# Fitting a minibinder to the helix and strand edge of an acyl-CoA thioesterase

A tyrosine projects from a helix of the target, an acyl-CoA thioesterase from an Elusimicrobiota bacterium, close to a strand whose backbone is available for pairing. A 63-residue minibinder covers both features. All structures here are predictions, and every effect on binding is computed from them rather than measured.

Target sequence: MRVQPQKPYTTRTVKIRIHYHHTDCGGVVYYANYLKFLEEGRTECLDALGVSVKALKDAGTQFVVFRQEIDYKHPAYYNDVLEVKTWISGFTGVRTEFLYEIKNQDGRLVSRAKTVLVCVNQYLEPHAPPDDIAAKLQAAAAAMR

Starting binder: DIRKQIQKVLKAIQRVRRKLPGDDQDVRIVVDLEDGGLQIIIDADDEEIQEELLKEVKRILKQ

The predicted pose of the binder on its target:
């Protein structure tokens, strides 16, 4: 009898309460702040996988944003609570794809997004992350198919 | 890394959007580094809004 290893669960939801510093004078969240919400969501995904930014850096590698897609469907306002759902949807060996759904407290779809990160070396050339990290990212992407 | 350019684009888009009627305007932005340079795609439901968004983004990116 063979015991299958437990696959990492990569979907994470972060709740963010909207404060005035997130908004313009009319209480509407700045579009640029959504980039911060996305980063918080993918950081939670990476943390849950045990993928350390420090370990990447120590190996002479880092992630850079190669592509960012954002669909703004509905505004967010002061005092909203946004649920930022994030998961890894693909891994190519050097590219990691993250998908996001952001809903407000009423379940209304506020935004959908996609981030493509590329792992690069110290010369900013595409470079695979360390093998253990690559395996974690591959397994996470496979689990969401 | 395109994060700073994305921030400029999003600021420009929101500036234009604030001047337009309606709260629920679908706007899709795609920014990437394909073809050896920064690519920016802006898609809005209304063609006139689309043109205004592109005009403002081009203006901001020249700075």
């Amino acid at each position: 009898m063979r015991v299958q290893p437990q696959k990492p669960y990569t979907t994470r939801t972060v709740k963010i309460r909207i404060h005035y510093h997130h908004t313009d004078c009319g209480g509407v969240v700045y579009y640029a702040n959504y980039l911060k919400f996305l980063e918080e969501g993918r950081t939670e995904c990476l943390d849950a996988l045990g993928v350390s930014v420090k370990a990447l850096k120590d190996a002479g590698t880092q992630f850079v944003v190669f592509r960012q897609e954002i669909d703004y469907k509905h505004p967010a306002y002061y005092n909203d609570v946004l649920e930022v759902k994030t998961w890894i949807s693909g891994f190519t060996g050097v590219r990691t794809e993250f998908l996001y759904e952001i809903k407000n407290q009423d379940g209304r779809l506020v935004s959908r997004a996609k981030t493509v990160l590329v792992c690069v070396n110290q010369y900013l050339e595409p470079h695979a992350p360390p093998d253990d990290i690559a395996a974690k990212l591959q397994a996470a992407a496979a689990a969401m198919r | 890394d395109i994060r700073k350019q994305i921030q400029k684009v999003l600021k420009a888009i929101q500036r234009v959007r604030r001047k337009l009627p309606g709260d629920d305007q679908d706007v899709r932005i795609v920014v990437d580094l394909e073809d050896g340079g920064l690519q920016i795609i802006i898609d809005a439901d209304d063609e006139e809004i689309q043109e205004e968004l592109l005009k403002e983004v081009k203006r901001i990116l020249k700075q």

That tyrosine is target Y31. The binder's first helix lays L10, I13 and Q14 against it, while binder R18 forms a salt bridge with target D24. The binder's first strand runs along the target's, with backbone hydrogen bonds from binder V27, I29, V31 and L33 to target Y72, I70, Q68 and F66, respectively.

Each trial mutates the running best, which at first is the starting binder.

## Trial 1

Problem: What does Q7I/L33F, in the binder's first helix and first strand, do to predicted affinity?

Solution: It stays about the same, and the running best is unchanged. Binder I7 only grazes the target, as the glutamine does. Binder F33 keeps leucine's backbone bond and packing with target F66, so the ring finds no new partner.

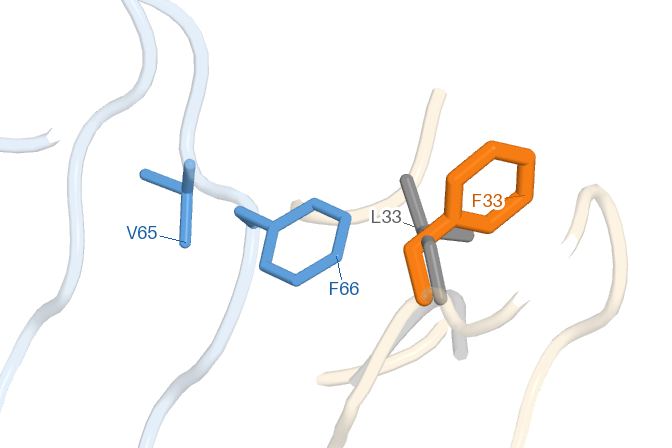
L33F beside target V65 and F66, with the old side chain gray, the new one orange and target residues blue. Here and below, any dashes link polar atoms that lie close in one sampled model; some don't hold up in repeat predictions, and the text doesn't count them.

## Trial 2

Problem: How does the binder fare with D23V/R28K, in its loop and strand?

Solution: The pair is predicted to be tolerated but is not kept. Binder V23 gives up a faint contact with target P75 and Y77. Binder K28 retains the salt bridge to target E69 but only packs against target D71, suggesting that arginine's bridge there is dispensable.

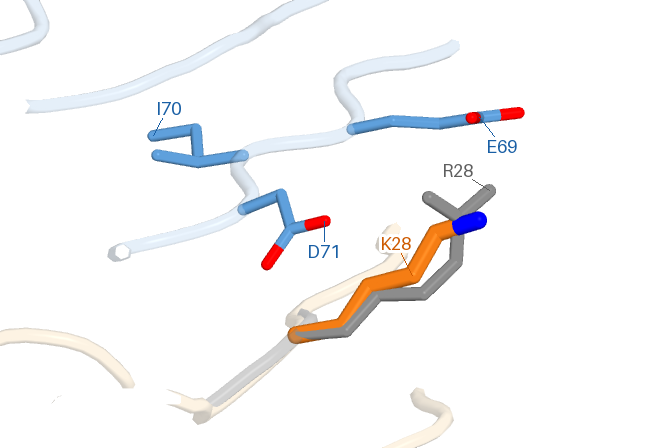
R28K with target E69, I70 and D71.

## Trial 3

Problem: What follows from Q25I/D26G, where the binder's loop enters its strand?

Solution: Predicted affinity is higher, and this becomes the running best. Where glutamine merely brushes target Y72, binder I25 lies against target Y31, Y72, K73, H74 and P75 and forms a backbone bond with K73. Binder G26 trades packing on target K73 for a backbone bond to target Y72. Glycine's flexibility may help seat the hydrophobic isoleucine, though their contributions cannot be separated.

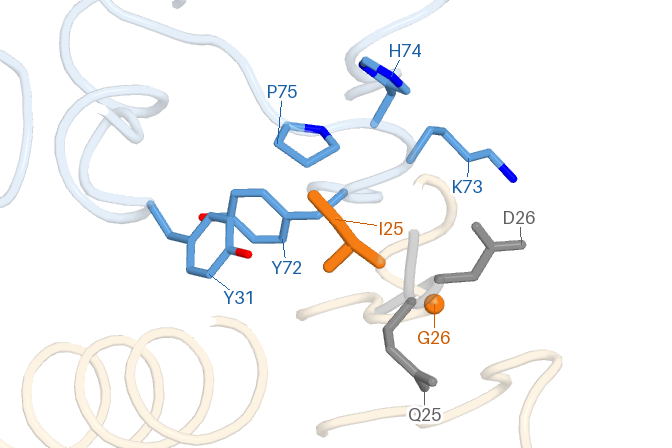
Q25I/D26G with target Y31 and Y72 through P75.

## Trial 4

Problem: What happens when I25Y/V30L enlarges a loop residue and a strand residue?

Solution: Predicted affinity is lower, and the pair is dropped. In the running best, binder I25 nestles among the target's rings and binder V30 rests on target E69. The variant has no reliable placement, so crowding by tyrosine is only a possible cause.

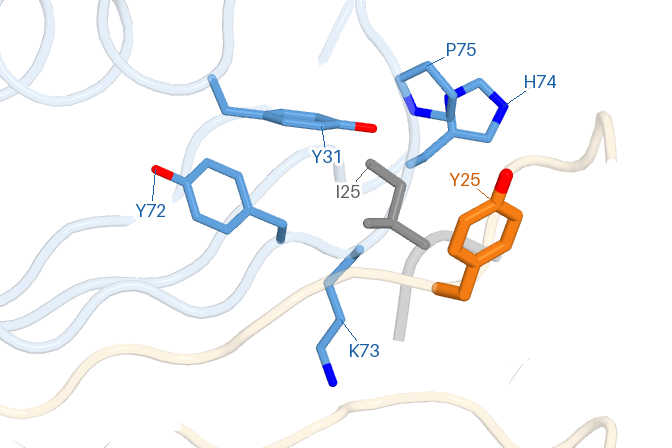
I25Y with target Y31 and Y72 through P75.

## Trial 5

Problem: How does Q7S/E34V, in the helix and at the strand's end, compare?

Solution: It is predicted to be damaging and is discarded. Binder S7 remains marginal to the interface, while V34 loses glutamate's packing against target F66. That loss may matter, but the helix also gains contacts near its start, leaving the cause unclear.

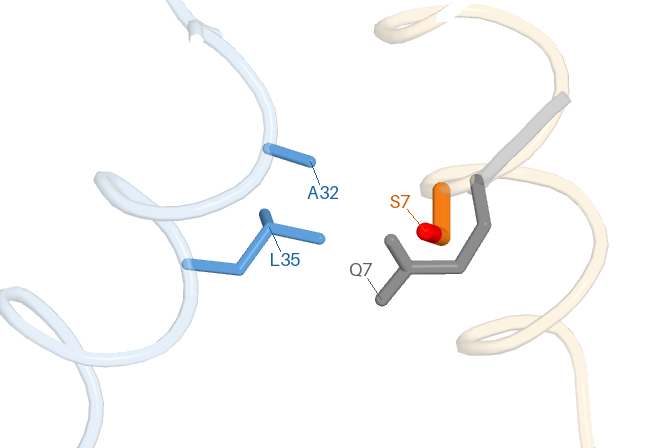
Q7S near target A32 and L35.

## Trial 6

Problem: What is the effect of V27Y alone, in the binder's strand?

Solution: Predicted affinity is lower, so valine stays. Binder V27 pairs through its backbone with target Y72, whereas the tyrosine variant cannot be placed with confidence. A large aromatic side chain probably fits poorly where the strands meet.

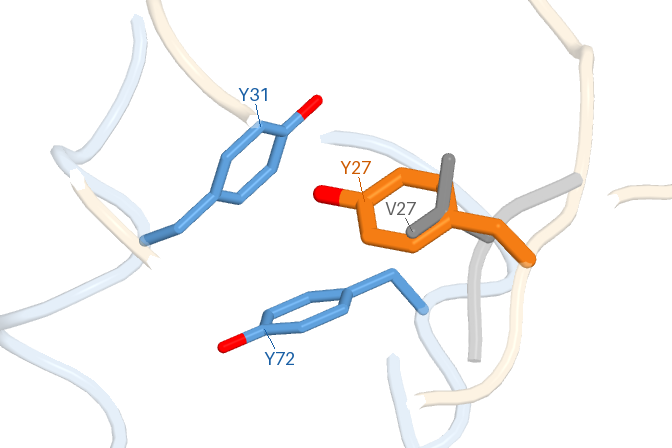
V27Y with target Y31 and Y72.

## Trial 7

Problem: How does the design respond to Q14K/K19R in its helix?

Solution: Predicted affinity is far lower, and neither mutation is kept. Binder Q14 packs against target Y30 and Y31 and hydrogen-bonds to the backbone of target V29 and Y31, while binder K19 has no lasting contact. No dependable complex emerges. Suspicion falls on Q14K, since lysine cannot both donate and accept hydrogen bonds as an amide does.

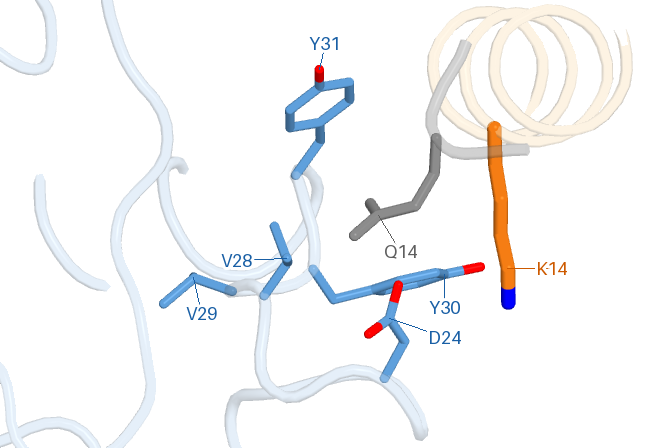
Q14K with target D24 and V28 through Y31.

## Trial 8

Problem: What does L10W do in the middle of the helix's contact face?

Solution: The mutation is predicted to be damaging, and leucine remains. Binder L10 sits against target Y31, A32 and Y72, and tryptophan also reaches target L35 and I70. Touching more residues need not mean fitting better: this hydrophobic patch seems to prefer leucine's shape.

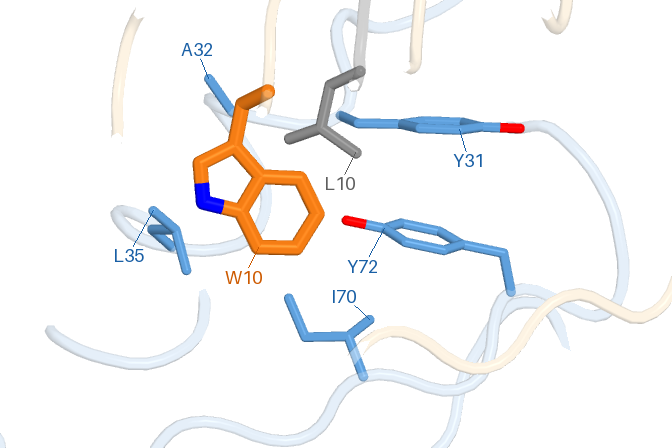
L10W among target Y31, A32, L35, I70 and Y72.

## Trial 9

Problem: What comes of L10I/I13Q, about a helical turn apart?

Solution: Predicted affinity is much lower, leaving the running best in place. Both original residues press on target Y31, and the variant has no trustworthy pose. Isoleucine branches closer to the backbone than leucine, and glutamine makes a hydrophobic contact polar. Either could disturb packing around the ring.

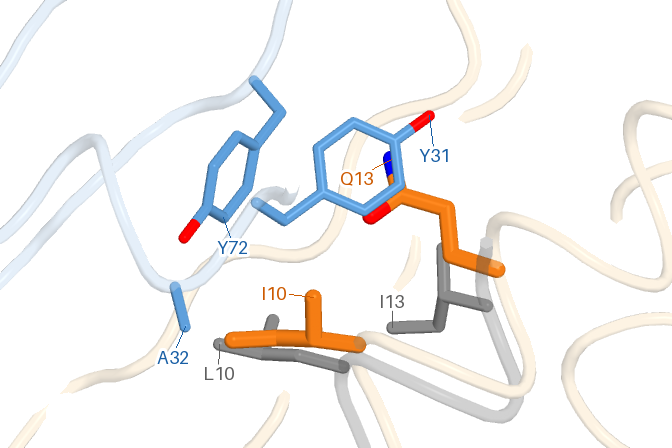
L10I/I13Q with target Y31, A32 and Y72.

## Trial 10

Problem: V27A/L33V shrinks side chains near both ends of the strand. What is the result?

Solution: Predicted affinity is lower, and the pair is set aside. The backbone bonds to target Y72 and F66 survive, as does packing on F66. The contacts do not explain the decline, although alanine generally supports a strand less well than valine.

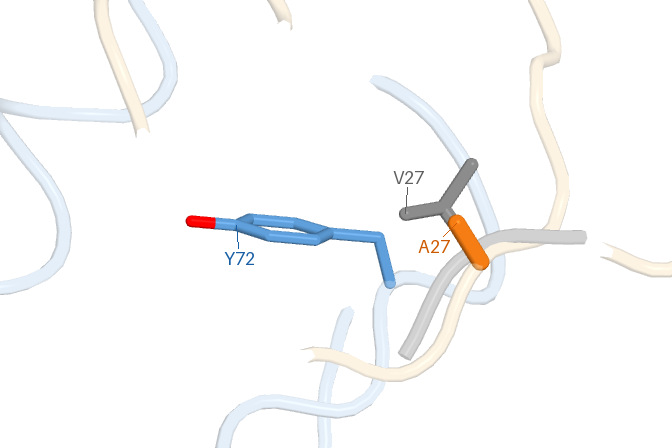
V27A beside target Y72.

## Trial 11

Problem: How does L10F/V31E, spanning helix and strand, turn out?

Solution: It is predicted to be damaging and goes no further. Binder L10 packs around target Y31, and binder V31 pairs with target Q68, but the variant's placement is uncertain. Phenylalanine may fit poorly, as tryptophan seems to, or the new charge may unsettle the strand.

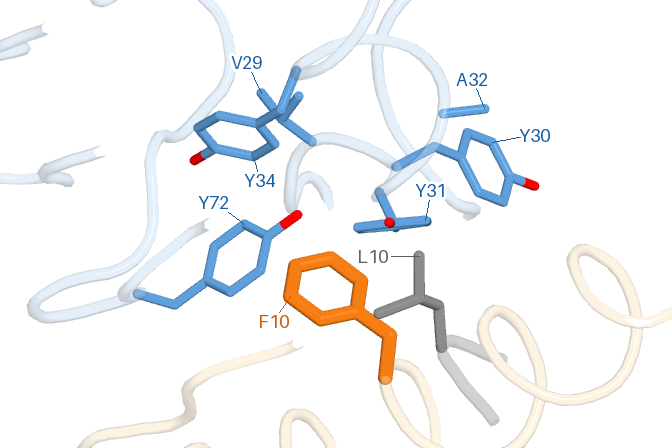
L10F with target V29 through A32, Y34 and Y72.

## Trial 12

Problem: What happens when Q7L/Q14K replaces two helix glutamines?

Solution: Predicted affinity is far lower, so both glutamines stay. Binder Q7 only skims target A32, whereas Q14 bonds to the target backbone. The variant yields no convincing complex. A second steep decline involving Q14K strengthens the case against it without isolating it.

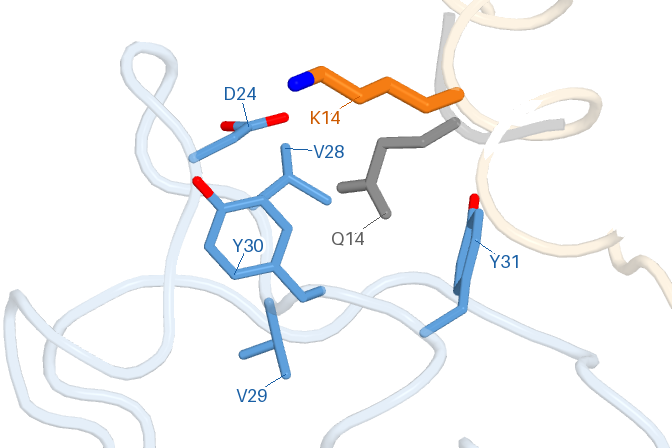
Q14K near target D24, V29, Y30 and Y31.

## Trial 13

Problem: What does R17L, late in the helix, do?

Solution: It is predicted to be advantageous and joins the running best. Binder R17 by now scarcely reaches target Y31, while leucine packs against it, plausibly extending the hydrophobic cover from binder L10 and I13. Elsewhere, binder R3 gains a salt bridge to target E39. Binder Q14 loses its bond to target V29, so that particular bond appears expendable.

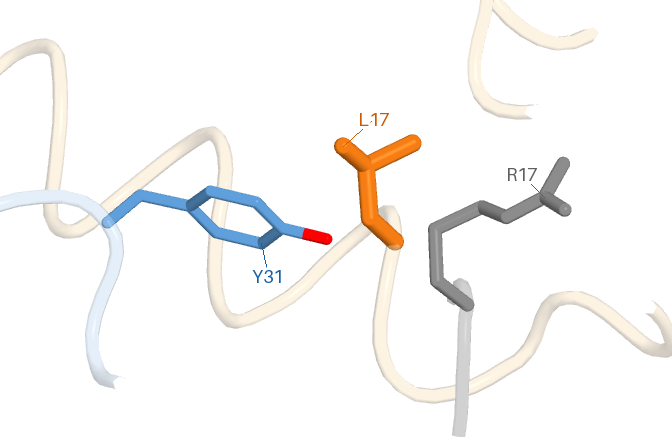
R17L beside target Y31.

## Trial 14

Problem: How does Q7P, within the helix, affect the design?

Solution: Predicted affinity is far lower, and glutamine is retained. Little direct contact is at stake, since binder Q7 only grazes target L35. Yet binder I2, R3 and I6 lose contacts with target F66, E39 and L35, respectively. Proline lacks a backbone amide hydrogen and probably distorts this stretch of helix.

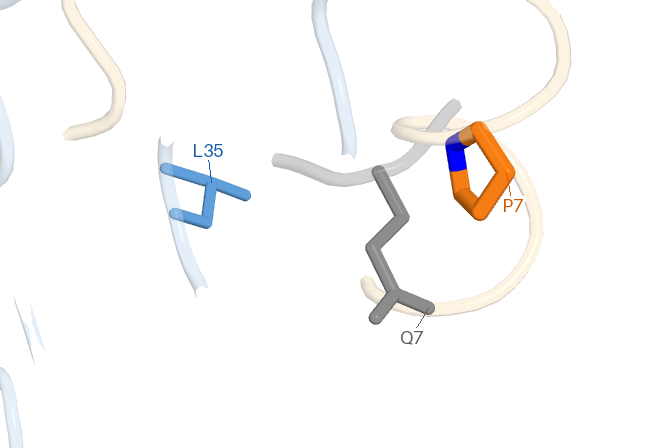
Q7P near target L35.

## Trial 15

Problem: What results from D32G/L33V, at adjacent strand positions?

Solution: Predicted affinity is higher, and both mutations are carried forward. Binder G32 surrenders aspartate's salt bridge to target R67, which gains a hydrogen bond with binder Q39 on the second strand. Binder V33 preserves the backbone bond and packing with target F66. Removing aspartate may let the arginine settle differently, but neither mutation is tested alone.

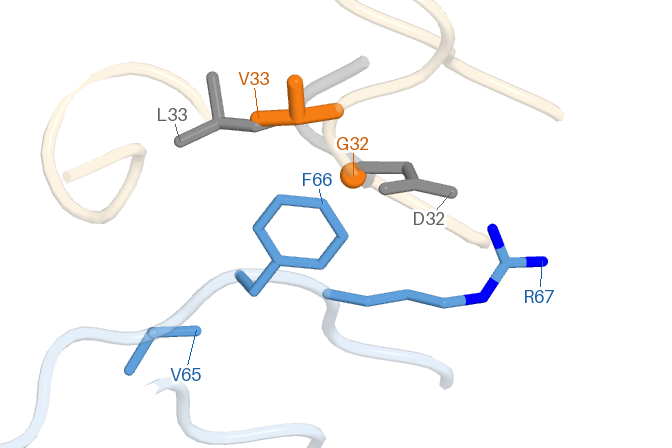
D32G/L33V with target V65, F66 and R67.

## Trial 16

Problem: How does V27L compare with the running best?

Solution: It is predicted to be tolerated, and valine stays. Binder L27 keeps the backbone bond to target Y72 and adds packing against target Y31 and Y72. The binder shifts, however, and its I2 and I6 lose contact with target V65 and L35, respectively, perhaps cancelling the gain.

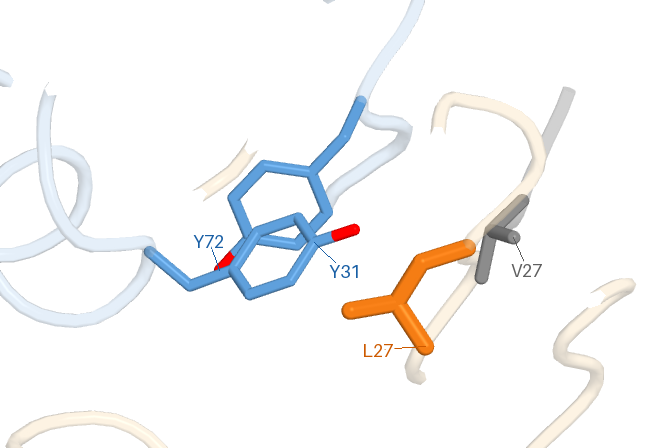
V27L with target Y31 and Y72.

## Trial 17

Problem: What is the effect of G22S/I29V, in the loop and strand?

Solution: Predicted affinity is higher, making this the running best. Binder S22 lightly touches target P75, where glycine makes no stable contact. Binder V29 keeps the backbone bond to target I70 with less packing. Binder R18 regains its salt bridge to target D24, while binder D24 loses its own to target R108. These mixed changes offer no clear explanation.

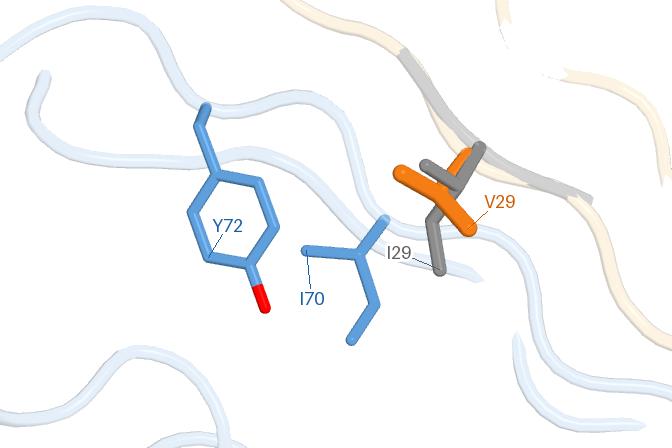
I29V with target I70 and Y72.

## Trial 18

Problem: What happens when I13A/K19A puts two alanines in the helix?

Solution: The pair is predicted to be severely damaging and is rejected. Binder A13 loses isoleucine's contact with target Y31, and binder D23 and I25 lose contacts with target H74. Position 19 is off the interface before and after, so the missing isoleucine is the likelier cause.

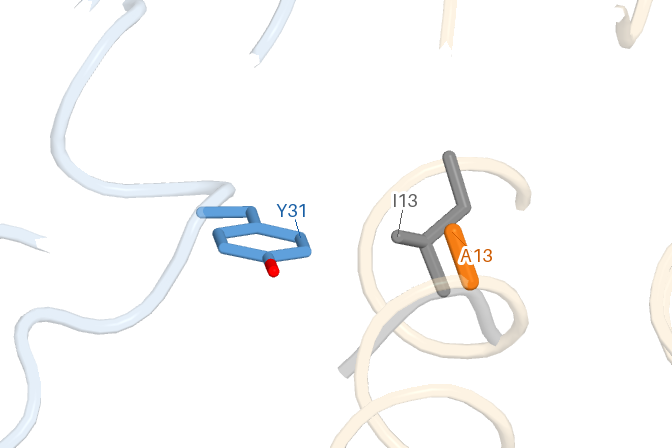
I13A beside target Y31.

## Trial 19

Problem: How does I2A/G32E, at the helix's start and in the strand, fare?

Solution: Predicted affinity is lower, and the running best stands. Binder A2 loses isoleucine's packing across target V65, F66 and R67. Binder E32 restores a salt bridge to target R67, which either fails to compensate or is itself unhelpful.

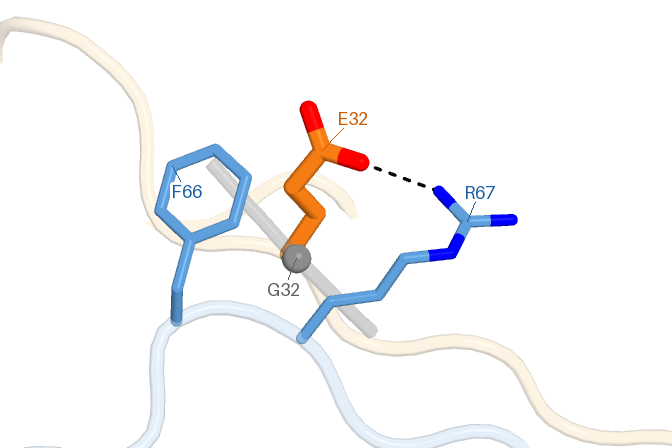
G32E with target F66 and R67.

## The overall best design

The overall best carries R17L/G22S/Q25I/D26G/I29V/D32G/L33V. Its predicted affinity is far higher than the starting binder's, and its interface is modelled with confidence.

Final binder: DIRKQIQKVLKAIQRVLRKLPSDDIGVRVVVGVEDGGLQIIIDADDEEIQEELLKEVKRILKQ

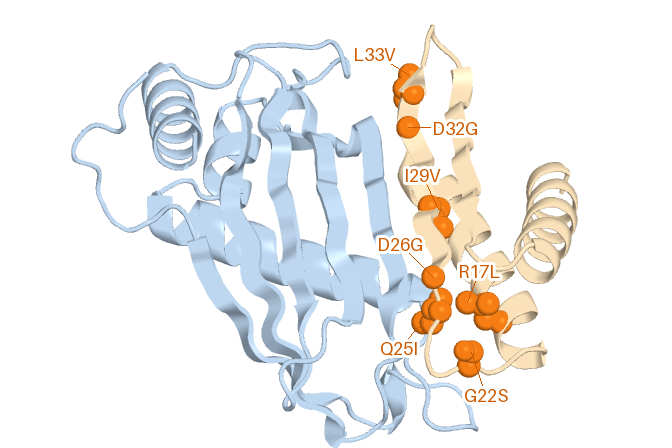
The whole final complex, with the target pale blue, the binder pale orange and side chains that differ from the start as orange spheres.

## What this target wants from a binder

The predictions favor aliphatic side chains around target Y31: leucine at binder positions 10 and 17, and isoleucine at 13 and 25. Beside this cluster they favor glutamine at 14, which in the final design hydrogen-bonds to target D24 and the backbone of target Y31.

They also favor backbone pairing along the target's strand from F66 to K73. The best design has valines at binder positions 27, 29, 31 and 33 and glycines at 26 and 32, while binder I2 and I6 hold the start of the helix against the target. Individual salt bridges along the strand appear less important.

The predictions disfavor tryptophan at binder position 10, tyrosine at 27 and proline at 7. Paired mutations also caution, less directly, against lysine at 14, a small or polar residue at 13, tyrosine at 25 and alanine at 2. Throughout, side chains that match the available space tend to do better in the models than those that simply add bulk.